Amino acid replacements in a minibinder against a DUF433 protein

The target, a DUF433 domain-containing protein from Nostocaceae: MKGTSMKVVELVTSIHAYGWSPEELHFQYPHLSMSQIYSALAYYWEHKEEIDTDMQRRFEYAEKLRLEAGESPLAQRLRAEST

The starting binder, 94 residues long: SRLVRLARRLIGIMRPALLRRVRRVSAELGLSPGEERRAIRRALRDLAILAAELIDFAGVVTAKGQLNESNFAIEAALRFKQFSDRVAERIRNN

Modelled complex:
Amino acid sequence: MKGTSMKVVELVTSIHAYGWSPEELHFQYPHLSMSQIYSALAYYWEHKEEIDTDMQRRFEYAEKLRLEAGESPLAQRLRAEST
Amino acid sequence: SRLVRLARRLIGIMRPALLRRVRRVSAELGLSPGEERRAIRRALRDLAILAAELIDFAGVVTAKGQLNESNFAIEAALRFKQFSDRVAERIRNN
Repeated sequence: MKGTSMKVVELVTSIHAYGWSPEELHFQYPHLSMSQIYSALAYYWEHKEEIDTDMQRRFEYAEKLRLEAGESPLAQRLRAEST
Repeated sequence: SRLVRLARRLIGIMRPALLRRVRRVSAELGLSPGEERRAIRRALRDLAILAAELIDFAGVVTAKGQLNESNFAIEAALRFKQFSDRVAERIRNN
């Protein structure tokens, strides 16, 4: 399963964030079979510490890029409207 | 762009997830219908801000070629999780 760790991280973050069931994951990733989805979840629990570390690294890299990009002008306007 | 389209799709997922979370917390605390409606309004206003940030970020990283779709989706999900947790905490503390 090439690219399995990237896909596992993506699936797990989606579950944590959105509360998806395996069936909802299948709806969102129709190219994956239910067998592949359950295998990814089983793989996560077997390698949890490694995958959680990788998830954190990917998040930190993207946060660095976000901070370098600066403030969103539209978000600034929306925040001003709510004060 | 593909990341901007992805951002819009993810925002569409976030809204019902946020509403489920707010309604669950409301039920746990026994909020009145008015209290719950105010909590929902506040949460959706704050979600609009997050959505704007995600769309702008998608545009910036697309222009610079800095993230693939998987890493963008991971970032968006974890940001939403932190946001959703803060919304729940705010309701519980109010």

The binder's first helix meets target Y18 and W20, and its second lies along target L65 to S82. Its third crosses a surface that includes target M6, T13, A17, M55 and F59. All structures and effects described here are model predictions, plausible but untested by experiment.

The first trial is Q66E/I74M/R79E. Binder Q66 touches target L65, I74 rests on target V9 and E10, and R79 lies against target F59 and the like-charged R66. The variant is expected to be a much weaker binder than the start. The model cannot place it reliably, so no contacts explain the loss.

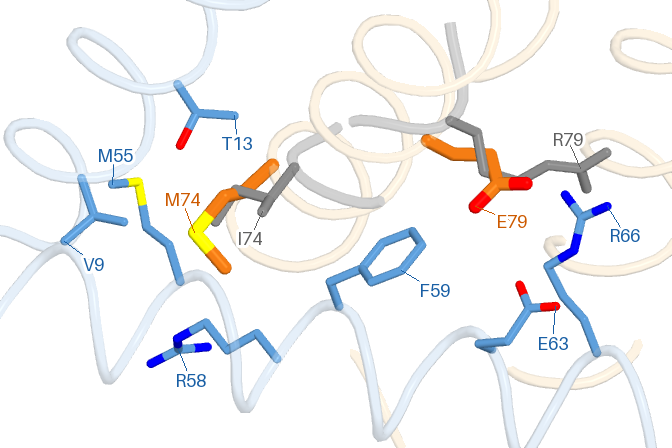
I74M and R79E near target V9, F59 and R66, with old side chains gray, new ones orange and target residues blue. Each close-up shows one of several predicted models, with close polar atoms joined by dashes; only those that persist from model to model count as bonds in the text.

A52G removes a methyl group that sits against target L74 and A75. A weaker binder is expected. The glycine makes no lasting contact, and binder I49 and E53 lose target A75. Glycine's flexibility may unsettle the second helix.

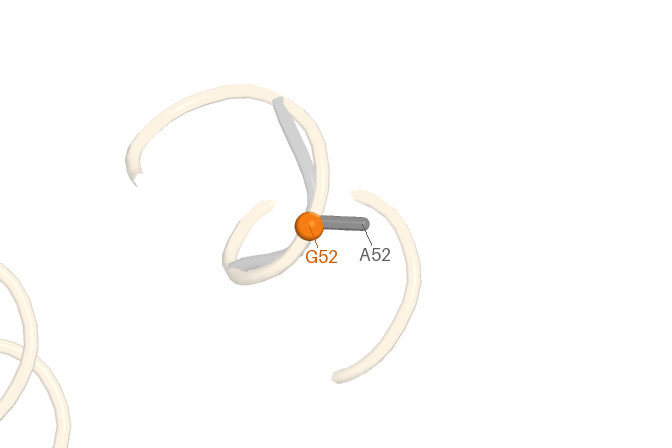
A52G, with the old binder laid onto the new pose and no target residue close enough to draw.

Next comes N71S/I74V/L78M. Binder N71 touches target M6 and hydrogen-bonds to target R58, I74 contacts target V9 and E10, and L78 contacts target T13, M55 and F59. This design is expected to be a stronger binder and becomes the current lead. S71 only grazes target M6, V74 adds M6 to its partners, and M78 keeps the leucine's contacts. The nonpolar side chains may fit better, though no single replacement can be credited.

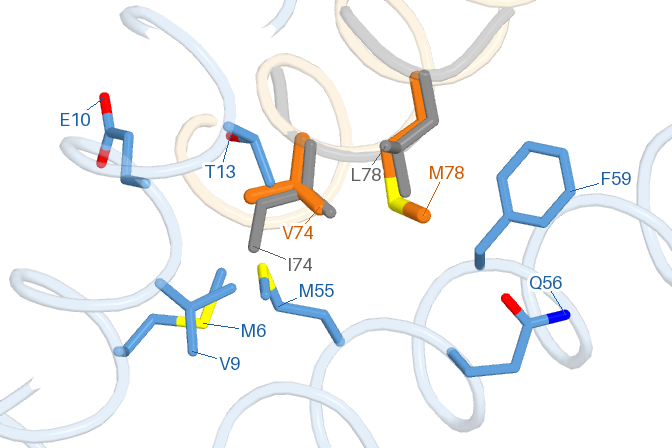
I74V and L78M among target M6, V9, E10, T13, M55 and F59.

E75H replaces a glutamate that lies on target F59 and A62, close to the negative target E63. The expectation is a stronger binder, and H75 joins the current lead. It keeps F59 and A62 and hydrogen-bonds to E63, probably turning a repulsion into an attraction.

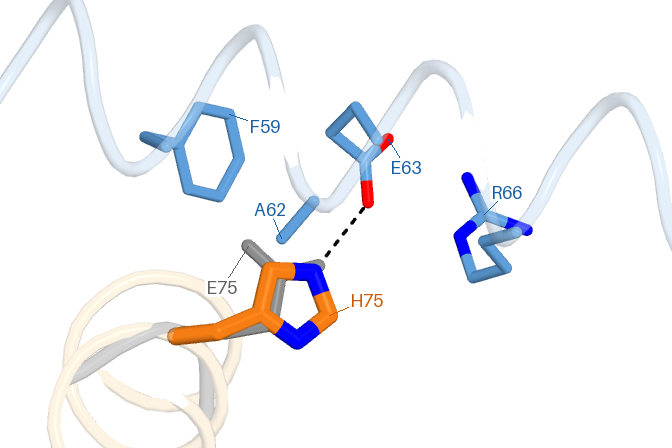
E75H beside target F59, A62, E63 and R66.

In A17N/D56Y/M78H, binder A17 touches target Y18, D56 hydrogen-bonds to target S72, and M78 contacts target T13, M55 and F59. Binding is expected to be about the same, so the current lead stays. N17 bonds to the backbone of target Y18 and Y56 spreads over target E71, S72 and P73, but H78 lacks the M55 contact. Gains and losses may cancel.

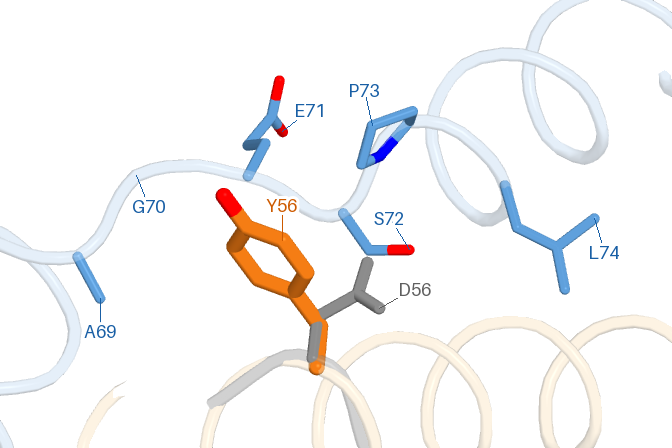
D56Y beside the target stretch from A69 to L74.

A17I/A52G/R79V changes the binder alanines on target Y18 and on target L74 and A75, along with the arginine on target F59 and R66. The result is expected to be a weaker binder. I17 keeps target Y18, G52 has no stable partner, and V79 merely brushes target F59 and E63. A52G was unfavorable alone and could account for the loss.

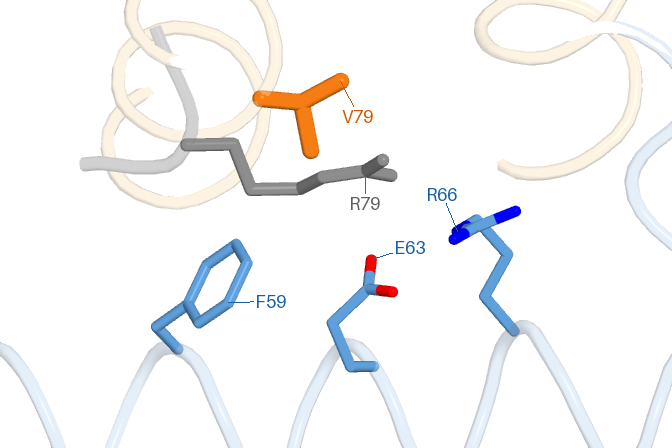
R79V near target F59, E63 and R66.

The next trial is M14Q/E53F/F80I. Binder M14 grazes target Y18, E53 touches target A75 and forms a salt bridge with target R79, and F80 covers target A17 and Y18. A much weaker binder is expected. Q14 settles against Y18, but F53 contacts target E71 instead of its old partners, and I80 keeps only A17. Losing the salt bridge or the aromatic packing could be responsible.

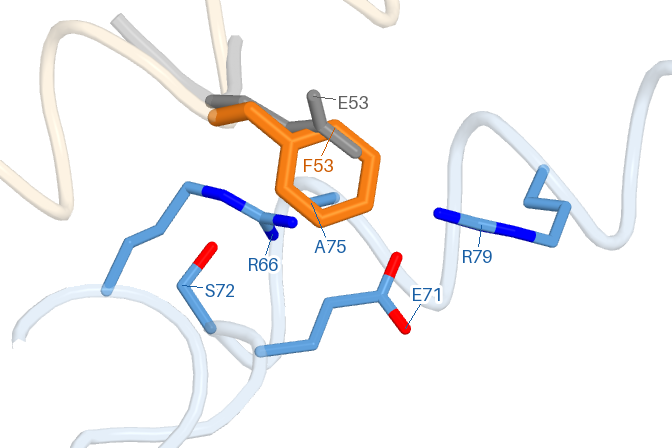
E53F with target E71, S72, A75 and R79.

R45L alters an arginine that only skims target S82. No real change in strength is expected. The leucine finds no steady partner, suggesting that this edge contributes little.

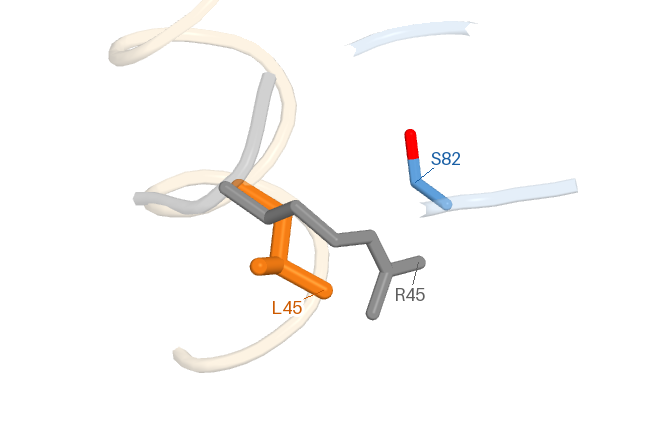
R45L near target S82.

Q82R replaces a glutamine resting on target F59. The variant is expected to be a comparable binder. Arginine keeps F59 and adds a hydrogen bond to target Q56, which may be worth little if water competes for it.

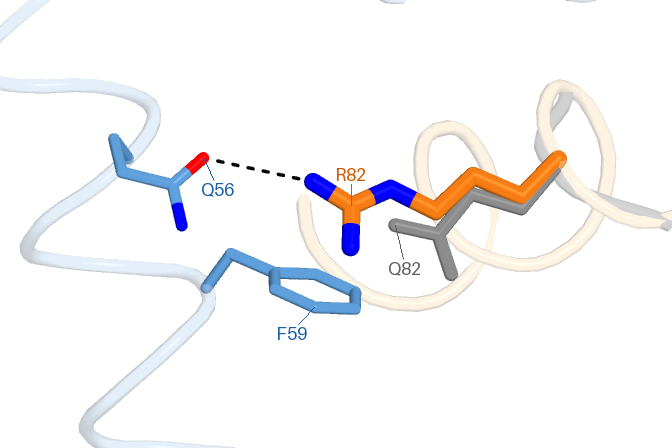
Q82R with target Q56 and F59.

R20E reverses the charge of a residue that hydrogen-bonds to the backbone of target Y18. Expected binding is essentially unchanged. The glutamate makes no lasting contact, so that bond appears dispensable.

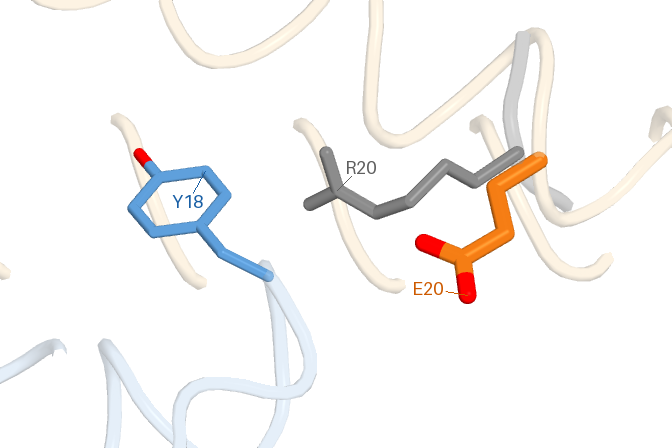
R20E near target Y18.

H75Y exchanges the histidine that lies on target F59 and A62 and bonds to target E63. This is expected to be an equally good binder, and the current lead keeps H75. Tyrosine preserves those contacts and also bonds to target R66. Either ring seems to suffice, perhaps because both donate a hydrogen bond to E63 without repelling it.

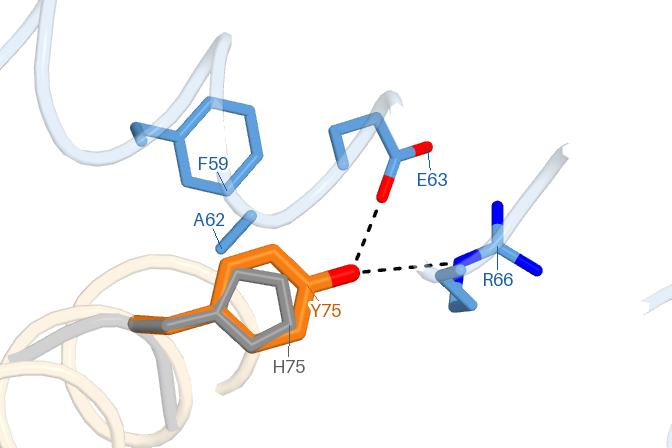
H75Y beside target F59, A62, E63 and R66.

In I49L/S70Y/A77L, binder I49 contacts target A75, L78 and R79, S70 touches target M6 and bonds to target E10, and A77 sits against target T13 and Y18. The design is expected to be a much weaker binder. L49 loses A75, while Y70 and L77 touch more of the target. However, the bond to E10 disappears, as does binder E53's salt bridge. The added bulk may shift the binder's seating.

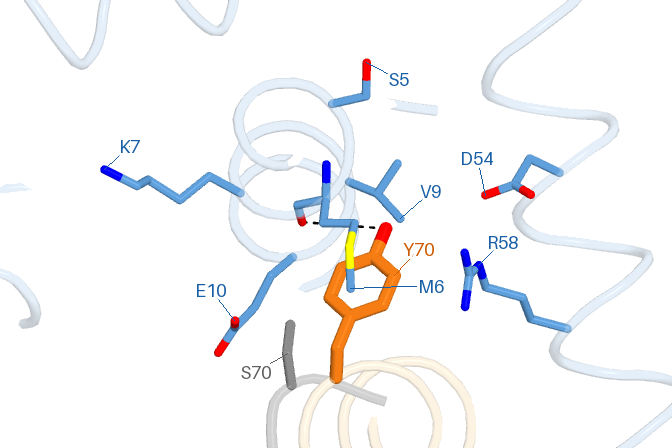
S70Y among target M6, V9, E10 and R58.

A76V/A77W/Q82I involves binder A76, which grazes target Y18, A77 on target T13 and Y18, and Q82 on target F59. The expectation is a much weaker binder. V76 has no steady contact, I82 keeps F59, and W77 spreads from target E10 to Y18, hydrogen-bonding to the latter. Binder H75 loses its bond to target E63 and M78 leaves target T13, so the tryptophan may be wedging the helix away.

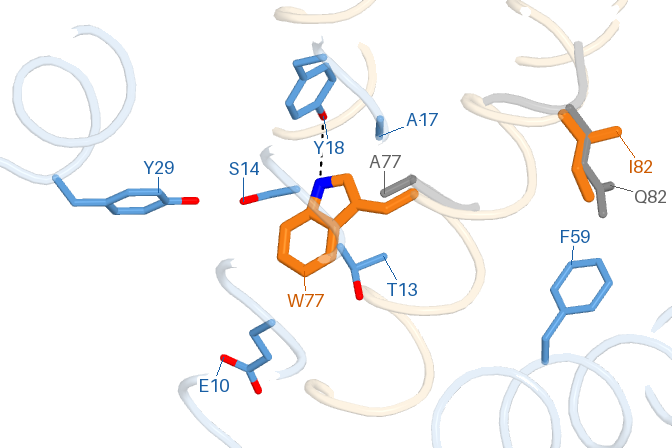
A77W and Q82I with target E10, T13, A17, Y18 and F59.

I49Q puts a polar side chain where isoleucine meets target A75, L78 and R79. It is expected to be a binder of similar strength. Q49 makes no stable contact, and binder A52 loses target L74 and A75. This packing therefore seems to matter little, which hints that A52G acts through the helix itself.

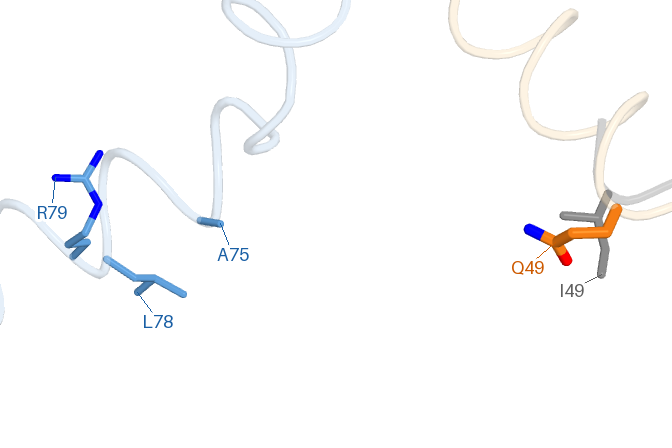
I49Q near target A75, L78 and R79.

M14N/R79Q/F80V changes binder M14, barely on target Y18, R79 on target F59 and R66, and F80 on target A17 and Y18. A much weaker binder is expected. N14 contacts Y18 and Q79 keeps F59 while bonding to target E63, but V80 scarcely reaches Y18, and binder S70 loses its bond to target E10. Shrinking F80 is again a suspect, although both such trials also replace M14.

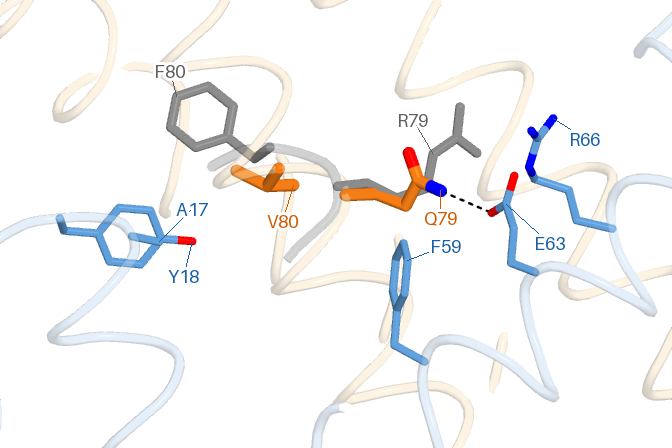
R79Q and F80V with target A17, Y18, F59, E63 and R66.

In I49R/L67M/A77I, binder I49 contacts target A75, L78 and R79, L67 contacts target Y61 and L65, and A77 contacts target T13 and Y18. This variant is expected to be a weaker binder. R49 has no steady partner, M67 only brushes target A62 and L65, and I77 keeps the alanine's contacts. Since position 49 tolerates glutamine, looser packing at 67 or crowding at 77 is plausible, though the new charge could also matter.

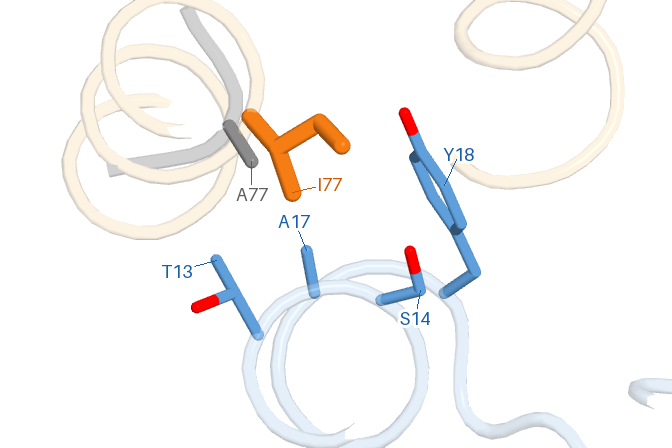
A77I against target T13, S14, A17 and Y18.

R20Y replaces the arginine bonded to the backbone of target Y18. Little difference in binding is expected. Like glutamate, tyrosine makes no lasting contact here, again suggesting a peripheral position.

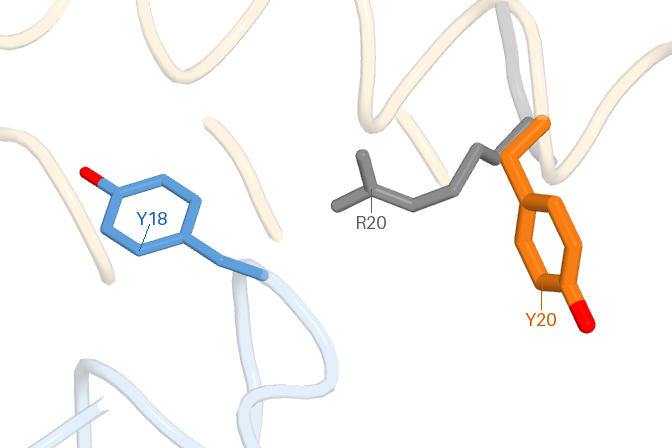
R20Y near target Y18.

D56Y, now alone, replaces the aspartate that touches and bonds to target S72. It is expected to be a stronger binder and becomes the current lead. The ring lies across target E71, S72 and P73. Tyrosine often packs well against proline, and removing a negative charge near E71 may also help. In the earlier combination, A17N or M78H probably masked this gain.

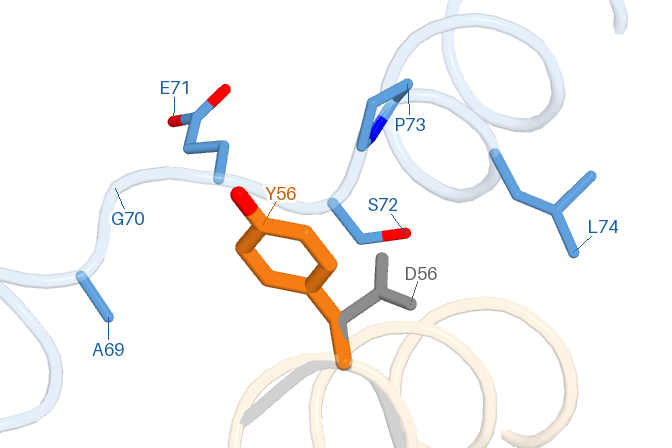
D56Y with target E71, S72, P73 and their neighbors.

A76Y/K81Y/Q82W alters binder A76, which grazes target Y18, K81 on target H16 and A17, and Q82 on target F59. The design is expected to be a much weaker binder. Y81 keeps the lysine's partners, Y76 and W82 find none, and binder L67 trades target L65 for Y61. These contacts do not readily explain so large a loss.

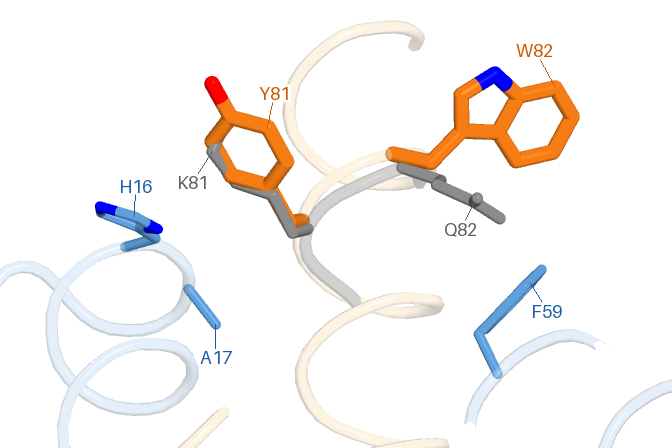
K81Y and Q82W near target H16, A17 and F59.

The best design overall carries D56Y/N71S/I74V/E75H/L78M. Its interface is modelled with confidence, and it is expected to be a much stronger binder than the start.

Its sequence: SRLVRLARRLIGIMRPALLRRVRRVSAELGLSPGEERRAIRRALRDLAILAAELIYFAGVVTAKGQLNESSFAVHAAMRFKQFSDRVAERIRNN

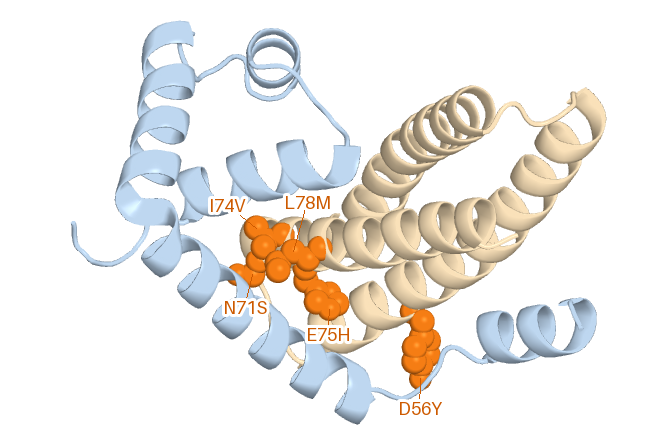
The final complex, with the target pale blue, the binder pale orange and the changed side chains as orange spheres.

The predictions favor a close-fitting third helix and an aromatic side chain at binder position 56, over target E71 to P73. Position 75 does well with histidine or tyrosine, which can rest on target F59 and bond to target E63. Nonpolar V74 and M78 suit the surface from target M6 to F59, though their benefit is seen only together with S71. Binder positions 20, 45 and 49 appear tolerant, and an extra hydrogen bond at 82 brings no predicted gain.

The predictions disfavor glycine at binder position 52 and glutamate at 75. More tentatively, since the evidence comes from combined replacements, they favor keeping binder S70 and A77 small, F80 aromatic, E53 paired with target R79, and arginine at binder position 79. Bulky side chains on the third helix call for particular caution, because they can touch more of the target while the design as a whole is predicted to bind more weakly.